# Fitting a nanobody to a methionine-rich surface

The target is a protein annotated as a transporter, and the chain used here may be just one of its domains.

Target sequence: MKPVKYLMLSLLGMSLHVSAQTTVDDAWVRATVPGQPSSGAFMRITSTTDSKLLSVTSPVAKNVQIHQMKMENDVMSMGPVQAVALPAGKTVVLQPEGYHVMLIDLNGQIKEGDTVPLTLTVEDATGTKETLDVQATARSLNGMPMHHKDKHGNDAMHDHGAMHDHGAMH

The site is a methionine-rich set of strands bordered by loops and a few charged residues. The binder is a nanobody, whose framework carries three binding loops, CDR1 to CDR3.

Starting binder sequence: QLQLVESGGGLVQAGGSMRLSCAASGFTDIFAAGWHRQAPGKQRELVAKIFFGFGFYDDSVKGRFTISRDNTKNTVYLQMNSLKVEDTAVYYCAALDWSGGGSDQYWGQGTQVTVSS

The predicted pose of the binder on its target:
């Protein structure tokens, strides 16, 4: 059956990910303006065993690092970390506040809708390393609401969606 | 030289609005920045911060203040609405300059905001 052959090829492509011990969901990259030297990558990672994310690479940047944003005494700092713990069965979220991937010295503009390849190296509890190929989607935050639901609904300020300064009577 | 310069402060009546600007020069990319304030006799406190376009706020200003960034101008804004006398303070811009080895926060010189009853 012709349609069945195409479906099987799709399933085979997904099964090329190694042991299926680690899955990545909602991988995305912040789209850039022209000439912007850096961006960030974000995702949700779940491993079935205690593991750690050791590194990420991508052909879109010359230097790719995992960073942690910290607040100490109300002062922000951000710097590289050597690994991110992936406790068994727990989804770890890489996001702007906390752990995230820095794409440094970009080779070109990342446009909204681009597919950005990321290669993750994960080490399991036995010390065995595996790689995962992830396709992240480039997103722009300007003019688009995020589907993140915090109790305040705060986003980066958009030009027309939340006008607070025009003398509103309450 | 990396430099942050605040502007837009001044005197405003309670219930009014004001927009602060923070111009950054020498920064490669401002994707992480914040506004702090120091009221007379008090410690400096974080008011708002922005990472990768996401804004986060101290409880005392939620719903009234909005932090934003113009990527094309290396400028960070704080829109302040429904101002209260308690918002009177010197407001400081802070920003992270990225680097391969990490980033530390840089400070502006501050701009006075005075809210009169």
């Amino acid at each position: 059956m012709k349609p069945v052959k195409y479906l099987m090829l799709s399933l085979l492509g997904m099964s090329l990910h190694v042991s299926a011990q680690t899955t990545v969901d909602d991988a995305w990259v912040r789209a850039t303006v022209p000439g912007q030297p850096s961006s960030g990558a974000f995702m949700r990672i779940t491993s079935t065993t205690d593991s750690k994310l050791l590194s990420v690479t991508s052909p879109v940047a010359k230097n790719v690092q995992i960073h942690q944003m910290k607040m100490e005494n109300d002062v922000m700092s951000m710097g590289p970390v050597q690994a991110v713990a992936l406790p068994a069965g727990k989804t770890v979220v890489l996001q702007p506040e906390g752990y995230h991937v820095m794409l440094i010295d970009l080779n070109g503009q990342i446009k909204e809708g681009d597919t950005v390849p990321l290669t993750l190296t994960v080490e399991d509890a036995t010390g065995t390393k595996e790689t995962l190929d992830v396709q992240a989607t480039a997103r722009s935050l300007n003019g688009m609401p995020m589907h993140h639901k915090d109790k305040h609904g705060n986003d980066a300020m958009h030009d027309h969606g939340a006008m607070h300064d025009h003398g509103a009577m309450h | 030289q990396l430099q942050l310069v605040e502007s837009g402060g001044g005197l405003v009546q309670a219930g009014g609005s004001m927009r602060l600007s923070c111009a950054a020069s020498g920064f490669t990319d401002i994707f992480a920045a914040g506004w702090h304030r120091q009221a007379p006799g008090k410690q400096r406190e974080l008011v708002a911060k922005i990472f990768f376009g996401f804004g986060f706020y101290d409880d005392s200003v939620k719903g009234r203040f909005t932090i934003s960034r113009d990527n094309t101008k290396n400028t960070v804004y704080l829109q302040m609405n429904s101002l209260k006398v308690e918002d009177t303070a010197v407001y400081y811009c802070a920003a992270l300059d990225w680097s391969g080895g990490g980033s530390d926060q840089y400070w502006g010189q501050g701009t006075q905001v005075t809210v009169s009853s």

Every structure and binding outcome here is a prediction, with no affinity measurement behind it. In each round a script makes substitutions in the best design so far, called the reference. Substituted residues are always the binder's, and the partners they touch are the target's. Numbering is sequential along each chain and follows no antibody scheme.

## CDR1 and its CDR3 neighbor

Round 1 changes phenylalanine 31 to valine and tryptophan 98 to leucine. Phe31 rests on target Met78 and Met102, and Trp98 on Ile104. The variant is predicted to engage the target more strongly than the starting design and becomes the reference. Val31 keeps Met78, while Leu98 only grazes the surface. Smaller side chains may let the binder settle better, though neither substitution is tested alone.

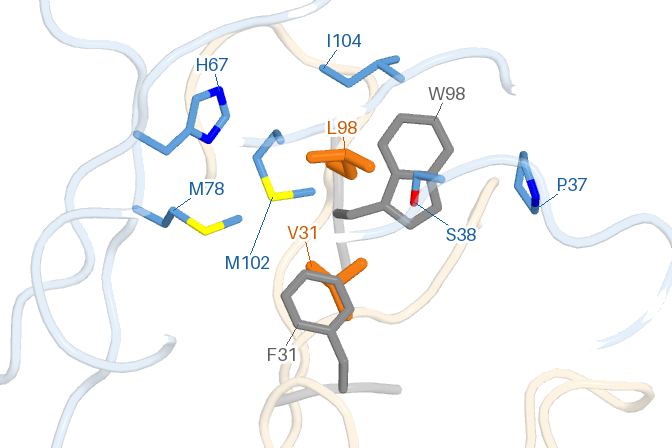
Phenylalanine 31 to valine and tryptophan 98 to leucine, old side chains gray and new ones orange, with target Met78, Met102 and Ile104 in blue. Only one of the repeated predictions is pictured each time, with dashes for its possible hydrogen bonds; the description keeps to bonds found in a majority of the models.

Round 2 changes aspartate 29 to leucine. Asp29 lies against target Pro37 and hydrogen-bonds to Ser38. Following this substitution, the binder is expected to bind less tightly, so Asp29 stays. Leucine still meets Pro37, but its hydrocarbon side chain cannot form the hydrogen bond, which probably explains the loss.

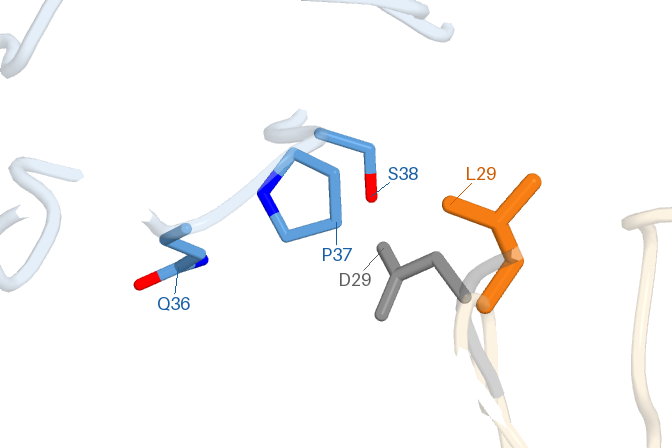
Aspartate 29 to leucine, beside target Gln36, Pro37 and Ser38.

## CDR2 and the central strands

Round 3 changes phenylalanine 52 to histidine and glycine 53 to aspartate. Phe52 nestles among target Ser39, Gly40, Phe42, Pro96, His100 and Met102, its backbone hydrogen-bonded to Arg30; Gly53 brushes Arg30 and Leu141. The variant is expected to fall short of the reference and is dropped. Asp53 gains a salt bridge to Arg30, but His52 loses Pro96 and His100. The new charge pair may not repay the lost packing or the loss of glycine's flexibility.

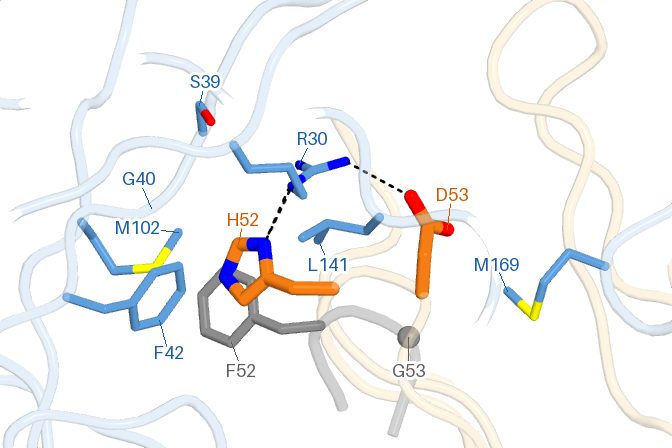
Phenylalanine 52 to histidine and glycine 53 to aspartate, near target Arg30, Phe42 and Leu141.

Round 4 changes valine 31 to phenylalanine and phenylalanine 51 to proline. Val31 touches target Met78, while Phe51 spans Met69, Met78, Pro96, Glu97 and His100. Predicted binding is reduced, and the reference stands. Phe31 merely skims Ser38, and Pro51 hardly reaches Pro96. Proline probably leaves a gap and may distort the backbone, although the restored phenylalanine could share the blame.

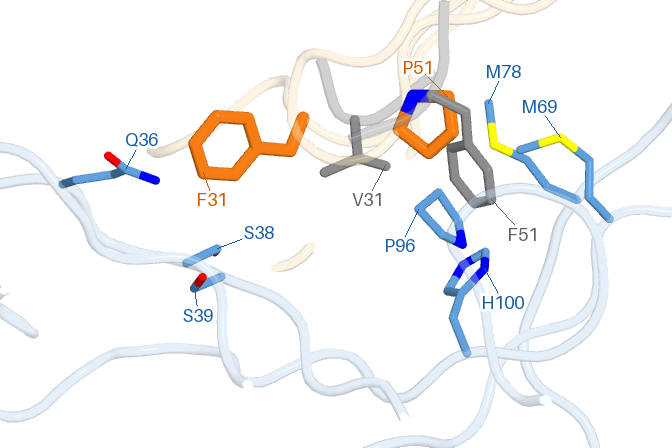
Phenylalanine 51 to proline and valine 31 to phenylalanine, with target Ser38, Met69, Met78 and Pro96.

Round 5 changes only phenylalanine 51 to isoleucine, starting from those same contacts. The model says this strengthens the interface, and Ile51 is carried forward. It keeps target Met69, Pro96 and Glu97 while giving up Met78 and His100. A medium-sized aliphatic side chain seems to fit here better than a ring, even though it touches less.

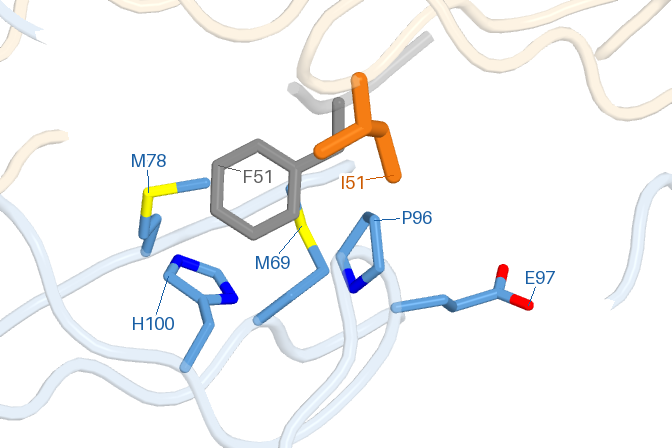
Phenylalanine 51 to isoleucine, among target Met69, Pro96 and Glu97.

Round 6 changes tyrosine 57 to phenylalanine. Tyr57 makes only glancing contact with target Asn154. The variant is predicted to engage the target about as strongly as the reference, which is retained. Phe57 just brushes Lys151, suggesting that the tyrosine hydroxyl contributes little at this edge.

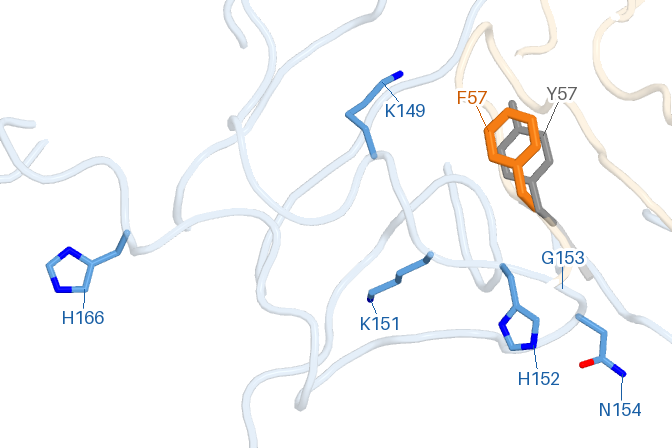
Tyrosine 57 to phenylalanine, near target Lys151 and Asn154.

Round 7 changes aspartate 29 to glutamine and isoleucine 51 to lysine. Asp29 contacts target Pro37 and Ser38, and Ile51 contacts Met69, Pro96 and Glu97. This binder is expected to bind far less tightly and is discarded. Gln29 preserves the aspartate's contacts, whereas Lys51 leaves Pro96 and Glu97, lies along Met69 and Met78, and hydrogen-bonds to His100. Placing a charge among methionines is a plausible cost, though it is not isolated here.

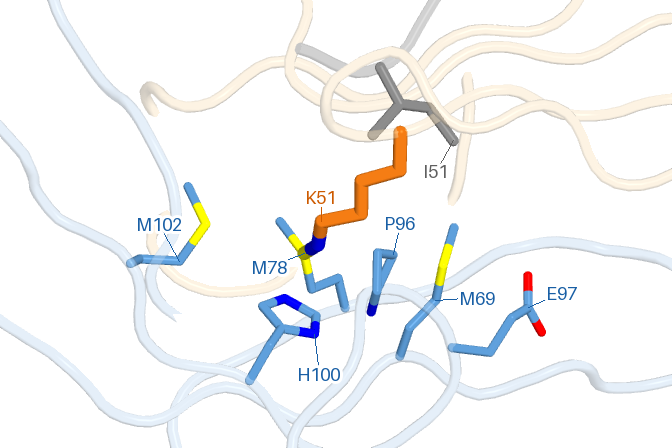
Isoleucine 51 to lysine, with target Met69, Met78 and His100.

## The CDR2 pocket and the CDR3 edge

Round 8 changes phenylalanine 52 to histidine and glutamine 105 to leucine. Phe52 occupies its pocket by target Phe42; Gln105 lies on Val75 and Met76 and hydrogen-bonds to the latter's backbone. Predicted binding is enhanced, and both substitutions enter the reference. This time His52 keeps Pro96 and His100 and hydrogen-bonds to His100, though it loses Arg30, Ser39 and Gly40. Leu105 only grazes the glutamine's partners. These contacts do not clearly explain the gain.

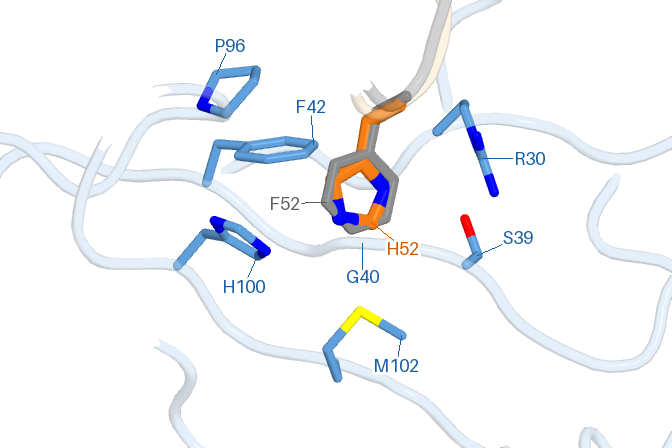
Phenylalanine 52 to histidine, among target Phe42, Pro96, His100 and Met102.

Round 9 changes histidine 52 to phenylalanine and phenylalanine 56 to tyrosine. His52 holds the contacts just described, and Phe56 touches target Glu97 and Asn154. The variant is expected to roughly equal the reference and is not adopted. Phe52 recovers its earlier contacts, and Tyr56 keeps Glu97. The pocket apparently accepts either ring, hinting that Leu105 mattered in round 8.

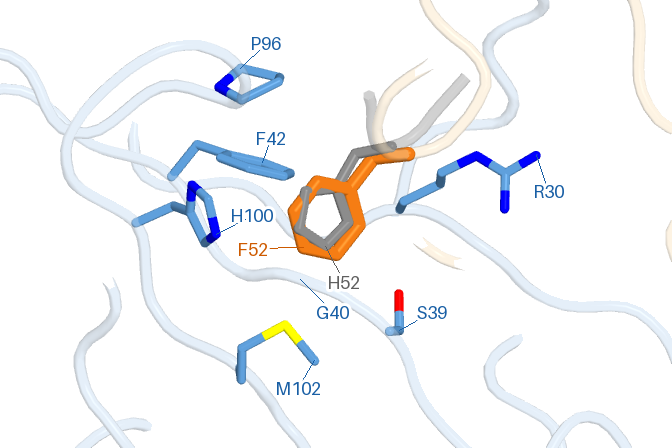
Histidine 52 to phenylalanine, with target Arg30, Phe42 and His100.

Round 10 changes isoleucine 51 to leucine and tyrosine 57 to histidine. Ile51 sits against target Met69, Pro96 and Glu97, and Tyr57 now has a backbone hydrogen bond to Asn154. Computed binding is essentially unaltered, so the reference holds. Leu51 meets the same partners, while His57 makes no lasting contact. Size and hydrophobicity probably matter more at position 51 than where the side chain branches.

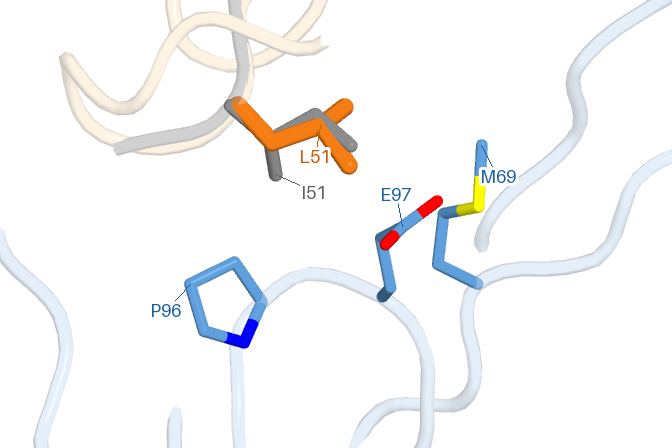
Isoleucine 51 to leucine, beside target Met69, Pro96 and Glu97.

Round 11 changes histidine 52 to phenylalanine and serine 103 to valine. His52 sits in the pocket, bonded to target His100, and Ser103 touches Met78 and hydrogen-bonds to its backbone. The model says the pair strengthens the interface, and it becomes the reference. Phe52 regains its original partners, Val103 leans on Met78 without the hydrogen bonds, and binder Leu96 and Leu98 pick up Met69 and Ile104, respectively. Since restoring Phe52 brings no evident gain in round 9, nonpolar packing around Val103 is a likely but unproven explanation.

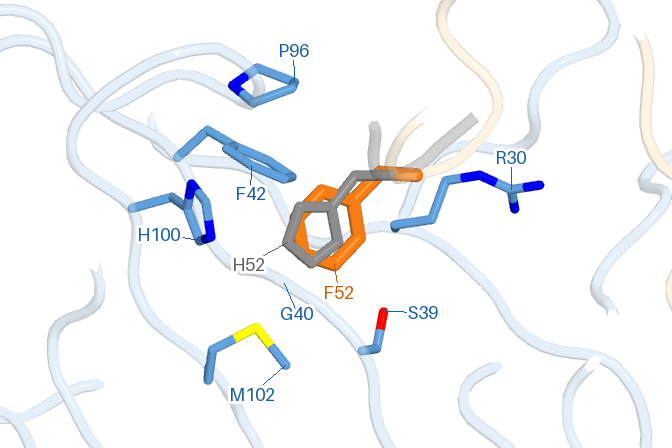
Histidine 52 to phenylalanine, surrounded by target Ser39, Gly40, Phe42 and Met102.

Round 12 changes glycine 55 to threonine and leucine 105 to alanine. Gly55 has no stable partner, and Leu105 lightly touches target Val75 and Met76. The variant is predicted to engage the target far less strongly and is rejected. Thr55 also finds no partner, Ala105 forms a backbone hydrogen bond with Met76, and binder Lys49 loses its packing against Met71 and Glu97. The new residues' contacts do not explain so large a drop; replacing glycine may strain the CDR2 turn, or leucine's bulk may matter indirectly.

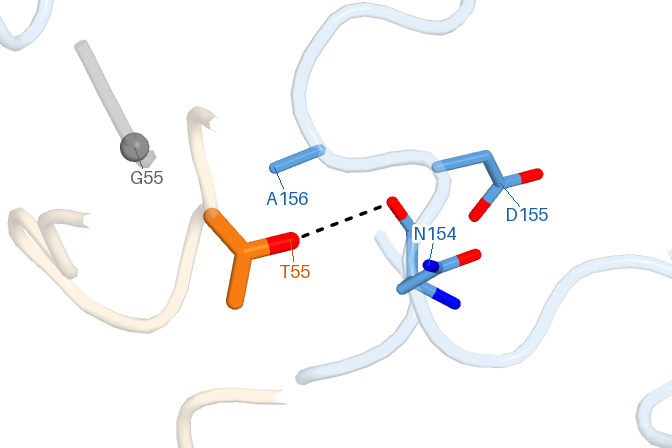
Glycine 55 to threonine, with target Asn154, Asp155 and Ala156.

## The CDR2 aromatics and their neighbors

Round 13 changes phenylalanine 54 to valine and alanine 94 to isoleucine. Phe54 covers target Trp28, Pro96 and Leu141, while Ala94 scarcely reaches Met76. This binder is expected to bind about as tightly as the reference, which stays. Val54 loses Trp28, and Ile94 presses against Met76. The two effects may cancel, or both may be small.

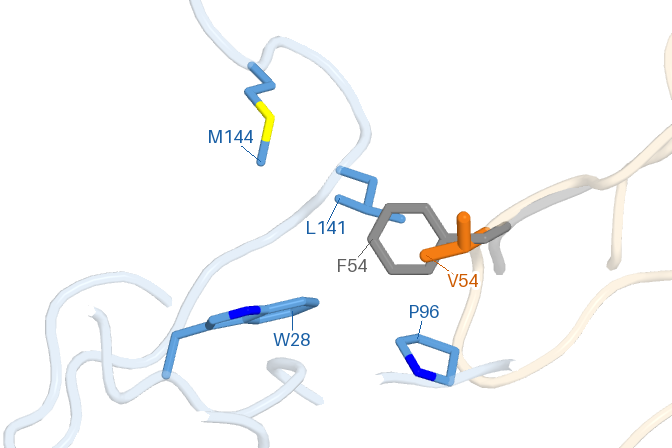
Phenylalanine 54 to valine, near target Trp28, Pro96 and Leu141.

Round 14 changes lysine 49 to arginine and phenylalanine 52 to aspartate. Lys49 touches target Met71 and forms a salt bridge with Glu97; Phe52 fills its pocket. The variant is expected to fall far short of the reference and is dropped. Arg49 preserves the salt bridge, but Asp52 retains only Phe42. The likely cost is a short, charged side chain in a largely nonpolar pocket, although arginine is not tested separately.

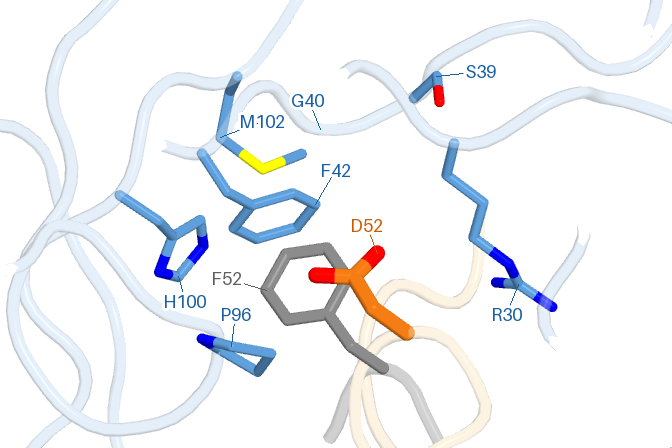
Phenylalanine 52 to aspartate, among target Phe42, Pro96, His100 and Met102.

Round 15 changes threonine 28 to serine and phenylalanine 56 to tyrosine. Thr28 skims target Pro37, and Phe56 rests on Glu97. Predicted binding is about the same, and neither substitution is kept. Both new residues repeat the old contacts, so the removed methyl and added hydroxyl probably do little.

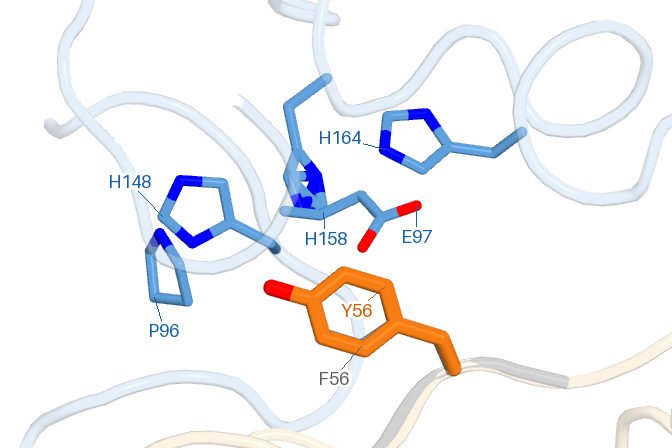
Phenylalanine 56 to tyrosine near target Pro96 and Glu97, with the old binder laid onto the new pose.

## CDR3 over the methionines

Round 16 changes leucine 96 to valine. Leu96 lies across target Met69, Met76 and Ser77. The model says this greatly weakens the interface, so Leu96 stays. Val96 touches only Met78, and binder Leu98 loses Ile104. Valine is also hydrophobic, so the likely problem is its shorter reach and different shape.

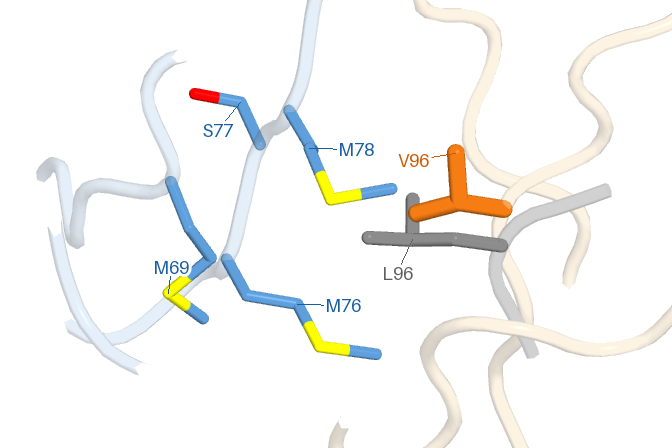
Leucine 96 to valine, with target Met69, Met76, Ser77 and Met78.

## The whole interface

The best design comes from round 11 and is predicted to bind far better than the start. It differs from the starting binder by Val31, Ile51, Leu98, Val103 and Leu105.

Final binder sequence: QLQLVESGGGLVQAGGSMRLSCAASGFTDIVAAGWHRQAPGKQRELVAKIIFGFGFYDDSVKGRFTISRDNTKNTVYLQMNSLKVEDTAVYYCAALDLSGGGVDLYWGQGTQVTVSS

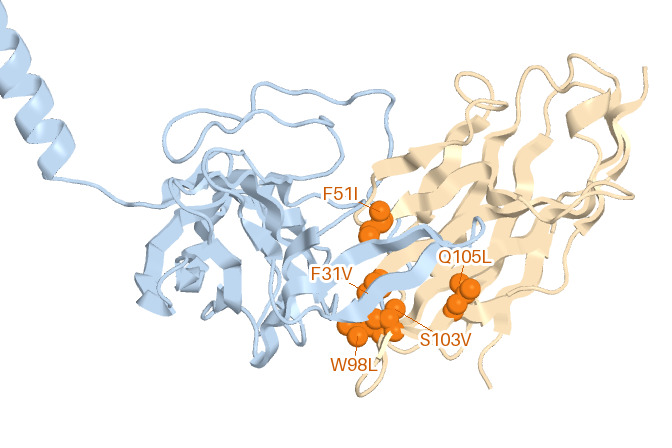
The final complex, target pale blue and binder pale orange, with side chains that differ from the start as orange spheres.

The predictions favor nonpolar side chains of well-matched size at the center of the interface. Binder position 96 does best with leucine's reach across target Met69 and Met76. Position 51 suits isoleucine or leucine, and position 52 suits a ring, phenylalanine or histidine, in the pocket by target Phe42. Binder Val31, Leu98, Val103 and Leu105 belong to the favored design, but each arrives in a pair, so their separate contributions remain uncertain.

Around this center, the favored design keeps binder Asp29 hydrogen-bonded to target Ser38 and binder Lys49 paired with target Glu97, while binder positions 28, 56 and 57 appear to tolerate conservative substitutions. The predictions argue most directly against shortening Leu96 or putting leucine at 29. With the caution due to paired substitutions, they also disfavor lysine or proline at 51, aspartate at 52, alanine at 105, and replacing the glycines at 53 and 55.